Interviewer: The target is a lipocalin-like domain-containing protein from Hymenobacter. The site is mostly β-strand, with greasy side chains lying among polar and charged ones. How does a minibinder cover the former while satisfying the latter?

The target sequence is MRLVFVLLMVGSLMSCQKDSTAASAAALLPGDWYQQSVTFYHYDLEGRLRSEQTSPSGPHNKLMVTDSTIAYYSDISSGPGPGPTPGQWVVRRYSLQGDTIRYVNDGRPEVIKEISAHRLVLHHPGRAAITPGFSTGYSEHDATYTR

The starting binder is MKIKNLKIAKVKALEATIEGNELTIKVKKKDYKKVLKKIIKHASKLSSSDIAMLIILTKEGKDYYELVIKLLNSEDSVIKSLKEKSPELLDFLQ

Computed backbone of the complex, before any changes:
């Protein structure tokens, strides 16, 4: 009885979750998203988490997402001068493969870790870090957006 | 070189010029978001094989935004690409 109950529960959850998550991501991803924070993770060479730090984002960082493009806005380093800081949109074509965002000319995918009507967490996989003279790990980060 | 009567996304630009492969436009502040969203939405059509990154520099003026728009990794200007691949964005070009 316990084994049959567990199998039914797992099968039900996995099926609903997969179908619902995929449909939700494609339907929810387009729109304007405002960056709130970035969480940095550092792992050692054994894959153990060594540090986790969340920092607030810059005040204007945001995404504008269409069905085929993602535009990221950030401030440009400003010279002297009053008024609003000049900005830059970098627009890339993307495709969504499950929860993975792939850019055509950029080999670094971004993974949708969380998405709802008002919240988006994008995971940015890291590279192996190289620390001179000693072993190192790798760093990756999550960017958290709201709307 | 000035471009007369340029409309992007049904919005008439206050001023439009091409310098090299960069398109510079000025739009009223009320129209900025609409124009920006349409350009971003159609950006995937502006590159034929490998999407070049589209860069849009913004400068806020008193009553307008100035947008400098270019395709990276492409020798074509944005206006040429719009004419060829997304002409519906350029309604009523001369």
């Amino acid at each position: 009885m316990r084994l049959v109950f567990v199998l039914l529960m797992v099968g039900s959850l996995m099926s609903c979750q997969k179908d619902s998550t995929a449909a939700s991501a494609a339907a929810l991803l387009p729109g304007d998203w405002y960056q709130q924070s970035v969480t940095f993770y550092h792992y050692d060479l054994e894959g153990r988490l060594r540090s986790e730090q969340t920092s607030p984002s810059g005040p204007h960082n945001k995404l504008m997402v269409t069905d085929s493009t993602i535009a990221y806005y950030s401030d440009i380093s400003s010279g002297p001068g009053p008024g609003p800081t000049p900005g830059q949109w970098v627009v890339r074509r993307y495709s969504l493969q499950g929860d993975t965002i792939r850019y055509v000319n950029d080999g670094r995918p971004e993974v949708i870790k969380e998405i709802s009507a008002h919240r988006l967490v994008l995971h940015h996989p890291g590279r192996a870090a190289i620390t001179p003279g000693f072993s190192t790990g790798y760093s990756e980060h999550d960017a958290t957006y709201t709307r | 070189m000035k471009i007369k009567n340029l409309k992007i996304a049904k919005v008439k630009a206050l001023e439009a010029t091409i310098e090299g492969n960069e398109l510079t436009i000025k739009v009223k502040k009320k129209d900025y978001k609409k124009v920006l969203k349409k350009i971003i939405k159609h950006a995937s059509k502006l590159s034929s094989s490998d999407i070049a990154m589209l860069i849009i520099l913004t400068k806020e003026g008193k009553d307008y935004y100035e947008l400098v728009i270019k395709l990276l990794n492409s020798e074509d200007s944005v206006i040429k690409s719009l004419k060829e691949k997304s002409p519906e964005l350029l309604d009523f070009l001369q």

Designer: It begins with helix 1 lying across the target's M64, A71 and V91, and strand 3 pairing with the target's backbone at G87, W89 and V91. All structures and outcomes here are computed, and however plausible, none is measured. Each mutant is compared with the parent sequence, meaning the best design so far.

Interviewer: I'm tempted to drop M53->F + L54->I. Would I miss a better binder?

Designer: No, predicted binding falls sharply. In the parent's strand 3, M53 rests on the target's V90 and R92, while L54 touches V91 and pairs with its backbone. The mutant has no reliable pose, so I can't tell whether the rigid ring or the β-branching is responsible.

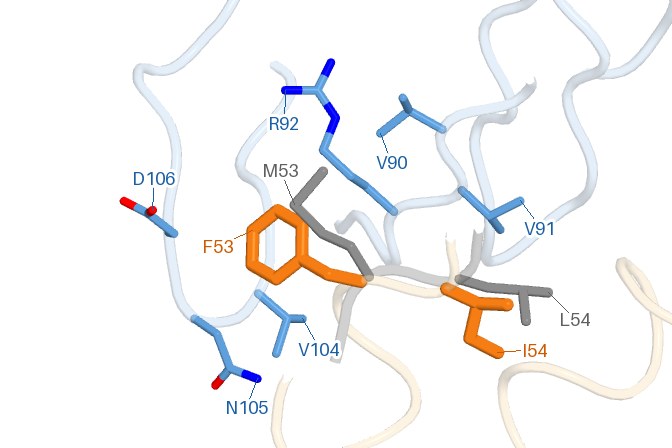
M53->F + L54->I near the target's V90, V91 and R92, with old side chains gray, new ones orange and target residues blue. Throughout, dashed lines are the polar contacts of just the one model drawn; the text follows the consensus of the predictions, so the two can differ.

Interviewer: Compare I56->M with the parent. Which binds more tightly?

Designer: The parent, by a wide predicted margin. Its I56 lies against the target's W89 and pairs with that residue's backbone. With methionine, the binder can't be placed confidently. Isoleucine favors strand geometry, so a flexible replacement may loosen both pairing and packing.

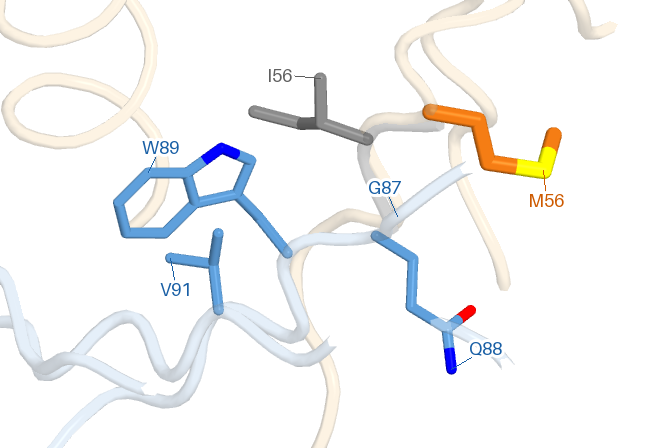
I56->M beside the target's Q88, W89 and V91.

Interviewer: Does D50->E + I51->G enhance binding?

Designer: Yes, in the prediction, and it becomes the parent. These loop residues only graze the target's N105 and R93, respectively. Afterwards E50 has no lasting contact, G51 brushes N105, and A43 in the binder's helix gains contact with the target's V91. A more flexible loop may let the helix settle, though neither substitution is tested alone.

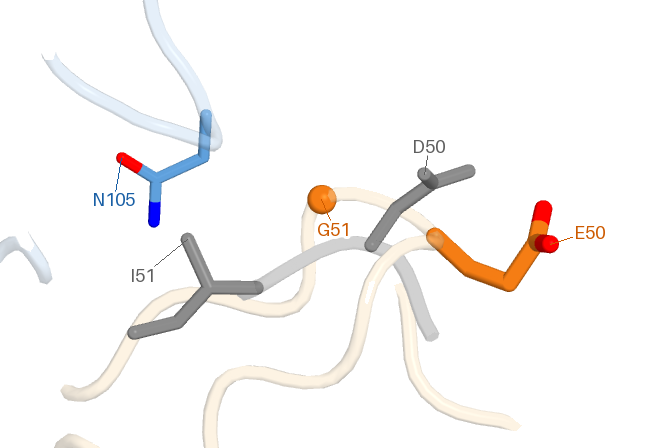
D50->E + I51->G near the target's N105, with the old binder laid onto the new pose.

Interviewer: Would I40->Y + E60->I make it bind any differently?

Designer: Yes, the expected binding is far weaker. The binder's I40 nestles among the target's M64, A71 and V91, with a backbone hydrogen bond to T69, while E60 lies by the target's P84. No dependable pose emerges for the mutant. Tyrosine may be too large for that hollow, but losing the glutamate could also matter.

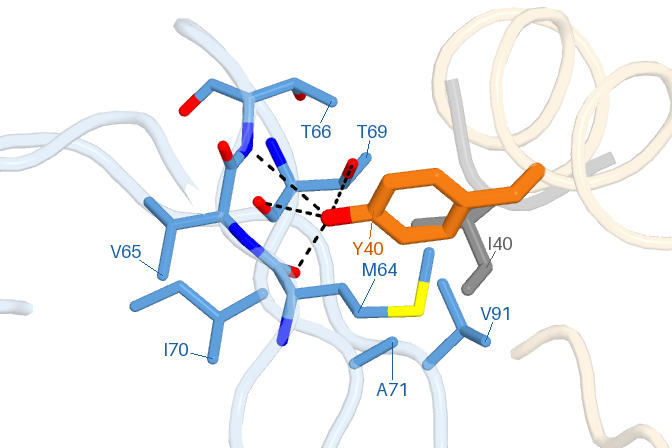
I40->Y among the target's M64, T69, A71 and V91.

Interviewer: Does G51->L + I55->V gain or lose affinity?

Designer: It loses predicted affinity. The parent's I55 covers the target's Q88 and V90, whereas the shorter valine just skims Q88 and W89. L51 brushes the target's R93 instead of N105. The pose shifts, and the binder's L46 gains a backbone hydrogen bond to R93 while its A43 leaves V91. Thinner hydrophobic packing is a plausible cause.

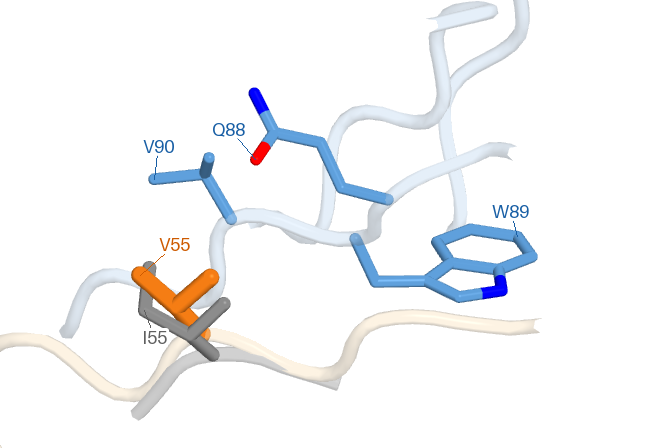
I55->V beside the target's Q88, W89 and V90.

Interviewer: Would skipping M53->E mean missing a better binder?

Designer: No, it is predicted to bind about the same, so methionine stays. Glutamate gives up the target's V90 to lie against R92 and N105, hydrogen bonding to the latter. The binder's S44 also gains a backbone hydrogen bond to R93. The polar gains seem to offset the lost hydrophobic contact.

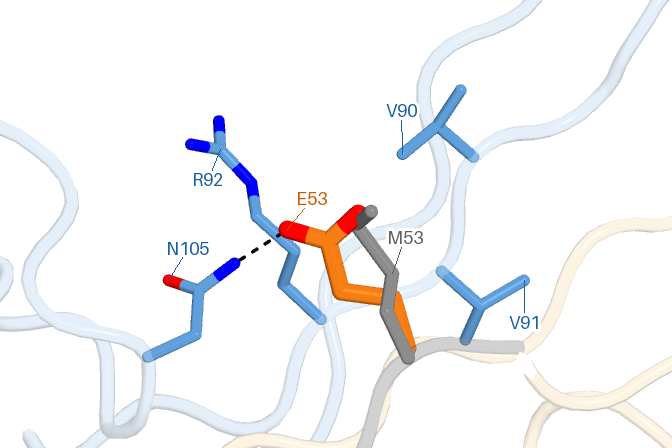
M53->E near the target's V90, R92 and N105.

Interviewer: Between K37->R and the parent, which holds the target more tightly?

Designer: The mutant, as modelled, so R37 is carried forward. In helix 1, lysine forms a salt bridge with the target's D32 and touches M64. Arginine keeps the bridge, though it misses M64 in this model. Its flat guanidinium group may pair better with the carboxylate, but the contacts alone don't explain the gain.

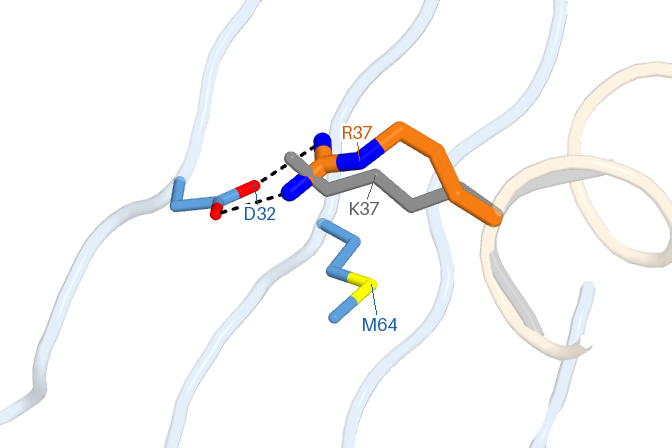
K37->R beside the target's D32 and M64.

Interviewer: Is binding enhanced by L57->S + E60->I?

Designer: No, the prediction is much weaker. Serine trades leucine's packing against the target's Q88 for a hydrogen bond, and I60 loses glutamate's faint touch on P84. The binder's I56 reaches V91, but its T58 loses a side-chain hydrogen bond to the target's G87 backbone. This is another steep decline involving E60->I, which makes it suspect without isolating it.

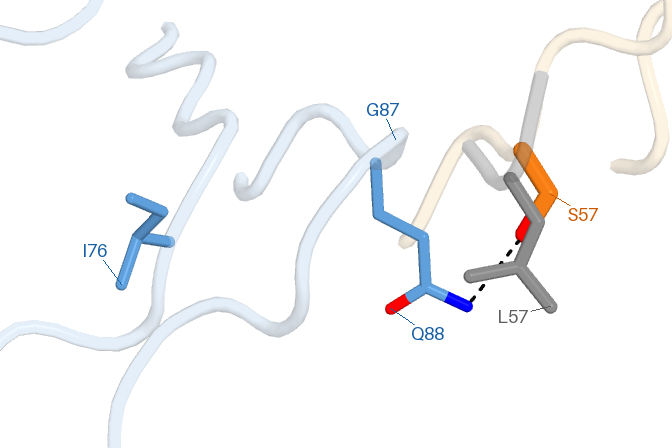
L57->S near the target's I76, G87 and Q88.

Interviewer: Would K41->R change how it binds?

Designer: Essentially not, by the prediction, and lysine stays. Either side chain reaches from helix 1 to graze the target's T66 and T69. Unlike at binder position 37, no carboxylate is engaged, which may be why arginine adds nothing.

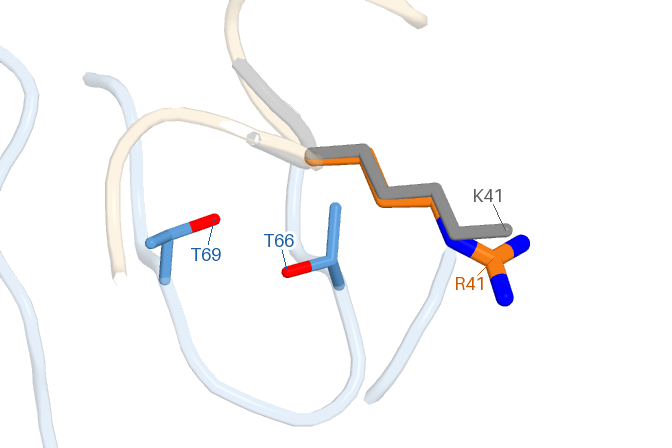
K41->R near the target's T66 and T69.

Interviewer: Is affinity gained or lost with G51->R?

Designer: Neither; predicted affinity is conserved, and we keep glycine. Both residues make only glancing contact with the target's N105. Since this loop accepts a long side chain, glycine's flexibility looks dispensable, which weakens my earlier explanation.

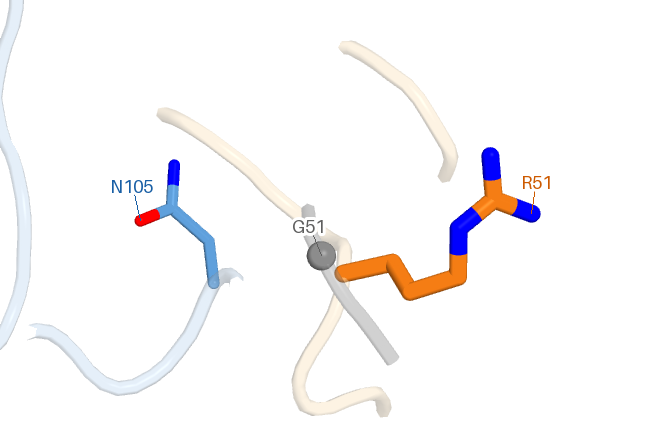
G51->R near the target's N105.

Interviewer: Suppose I leave out L54->P + L57->F. Do I lose a better binder?

Designer: No, computed binding declines. P54 keeps leucine's packing and a backbone hydrogen bond with the target's V91, and F57 adds the target's I76 to its Q88 contact. The binder's I40, S44 and I56 also pick up packing. However, its I55 leaves V90, its I40 loses the bond to T69, and its T58 loses the side-chain bond to G87. Proline lacks an amide hydrogen and may distort the strand.

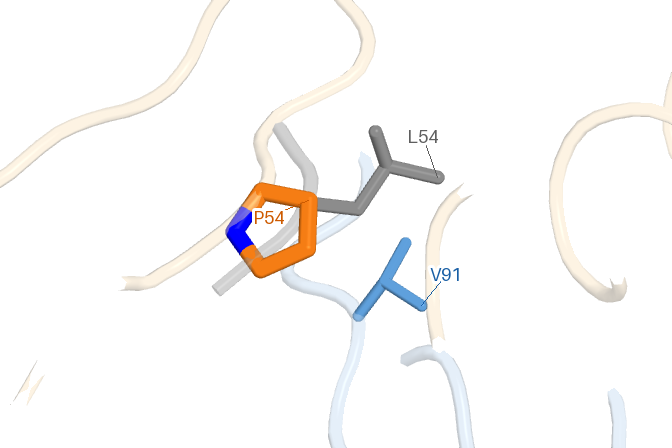
L54->P against the target's V91.

Interviewer: Which binds more tightly, A43->E + L54->F or the parent?

Designer: The parent is predicted to be far tighter. Its A43 and L54 both press against the target's V91. Both packing contacts disappear: E43 merely brushes R93, and F54 keeps only the backbone pairing. The binder's K33, S44 and I55 also lose hold of M64, R93 and V90, respectively. A charge and a bulky ring probably fit poorly around that valine.

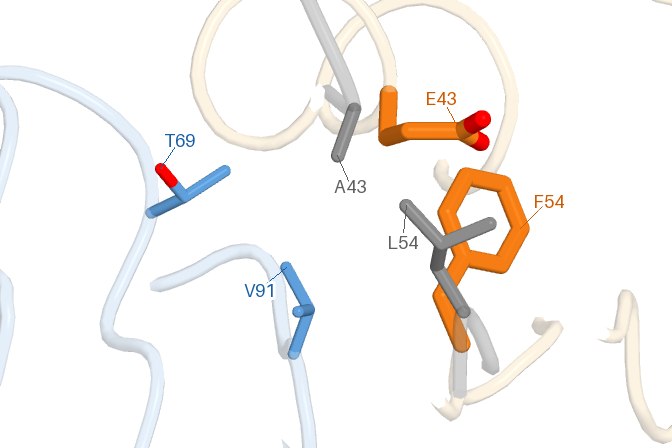
A43->E + L54->F near the target's T69 and V91.

Interviewer: Does L57->N + T58->Q improve binding?

Designer: Yes, modelled binding improves, making this the new parent. N57 hydrogen bonds to the target's Q88, where leucine only packed. Q58 retains the backbone pairing with G87 and gives up threonine's extra bond there, but reaches the target's Y73 and hydrogen bonds to W89. The serine mutant also bonded to Q88 and fared badly, so glutamine's reach may matter, though the credit belongs to the pair.

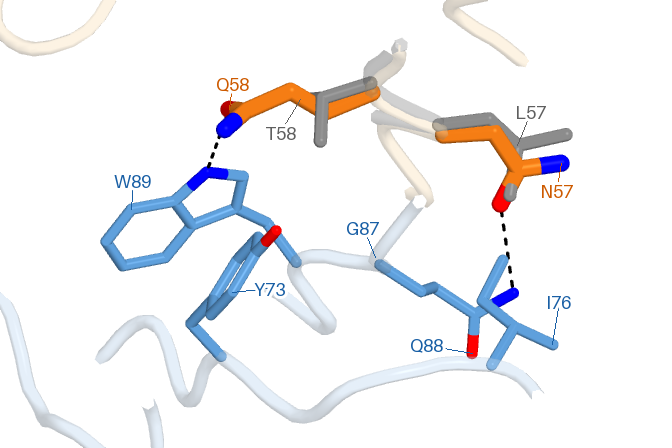
L57->N + T58->Q near the target's Y73, G87, Q88 and W89.

Interviewer: Would S44->D + S49->D bind any differently from this parent?

Designer: Not appreciably in the prediction, so both serines remain. On the helix, D44 keeps serine's contact with the target's R93 and adds a hydrogen bond to S68. Loop position 49 stays clear of the target either way. The new bond may only repay the cost of taking water away from aspartate.

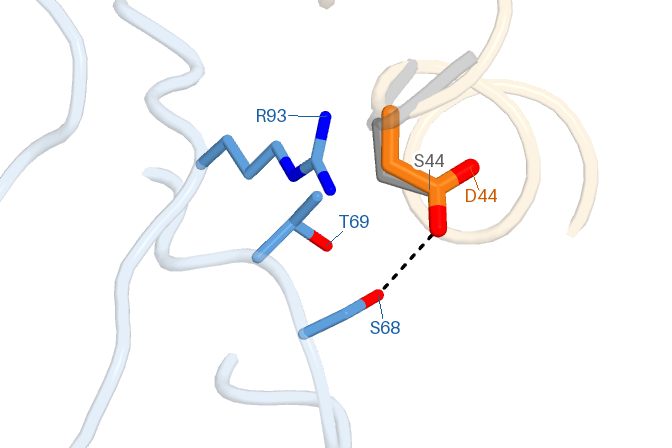
S44->D near the target's S68, T69 and R93.

Interviewer: Explain whether Y32->L + K41->N gains or loses affinity.

Designer: It is expected to lose affinity. The binder's Y32, which hydrogen bonds to the target's W89 in the starting design, only grazes it in this parent, and leucine loses even that. N41 brushes the target's T66 alone, where lysine also reaches S68 and T69. Such faint contacts explain little; asparagine's poor helix propensity might contribute.

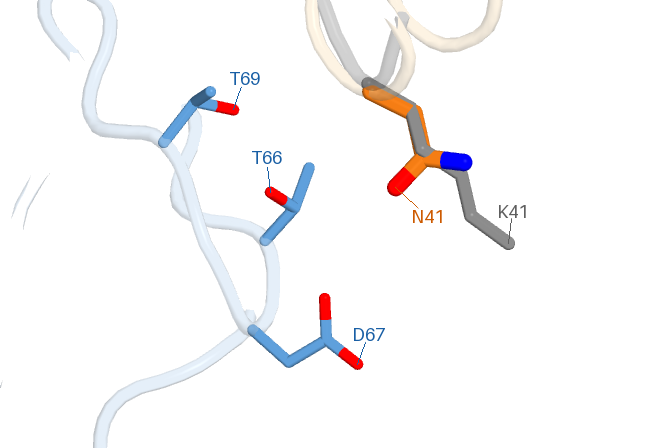
K41->N near the target's T66, D67 and T69.

Interviewer: I'm inclined to drop K33->Q + I40->V. Would that cost me a better binder?

Designer: No, predicted binding is about equal, and the parent stands. Q33 gives up lysine's salt bridge with the target's D32 and its packing against M64, only skimming both. V40 preserves isoleucine's contacts with M64, A71 and V91, along with the backbone bond to T69. The hollow apparently accepts a smaller branched residue, and the binder's R37 may suffice for D32.

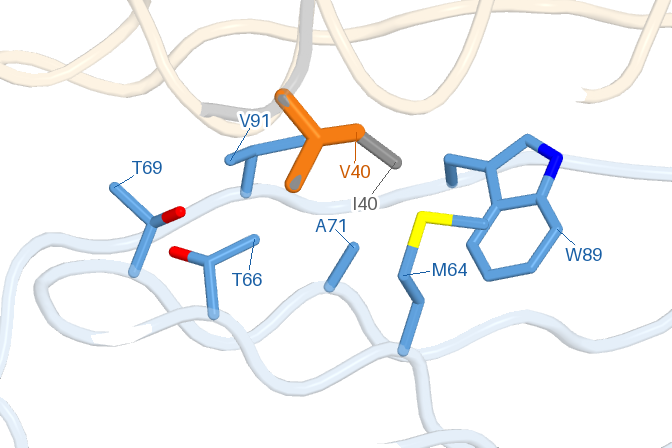
I40->V among the target's M64, T69, A71 and V91.

Interviewer: Which design comes out best overall?

Designer: The one carrying K37->R + D50->E + I51->G + L57->N + T58->Q. It is predicted to bind far better than the start, with a confidently modelled interface.

Its sequence is MKIKNLKIAKVKALEATIEGNELTIKVKKKDYKKVLRKIIKHASKLSSSEGAMLIINQKEGKDYYELVIKLLNSEDSVIKSLKEKSPELLDFLQ

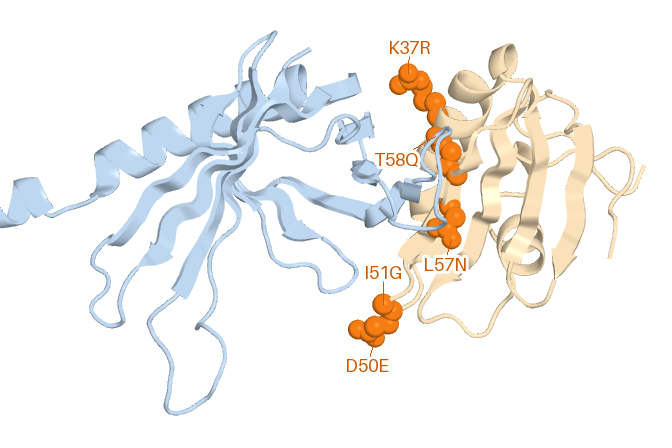
The whole final complex, with the target pale blue, the binder pale orange and side chains that differ from the start as orange spheres.

Interviewer: So what does this target want from a binder?

Designer: The predictions favor a strand paired with the target's V91, W89 and G87 through binder positions 54, 56 and 58. They favor L54, I55 and especially I56 for hydrophobic packing, followed by the amides N57 and Q58 to hydrogen bond with the target's Q88 and W89.

On the helix, they favor aliphatic residues over the target's M64, W89 and V91: leucine at 36, isoleucine or valine at 40, and alanine at 43. Arginine at 37 suits the target's D32. Binder positions 44, 49, 51 and 53 tolerate the charged residues tried.

The clearest thing to avoid is methionine at 56. From paired substitutions, the predictions also caution against crowding or charging the area around the target's V91, putting proline in the binder's strand, shortening its I55, replacing its E60 with isoleucine, or changing its Y32 and K41 together.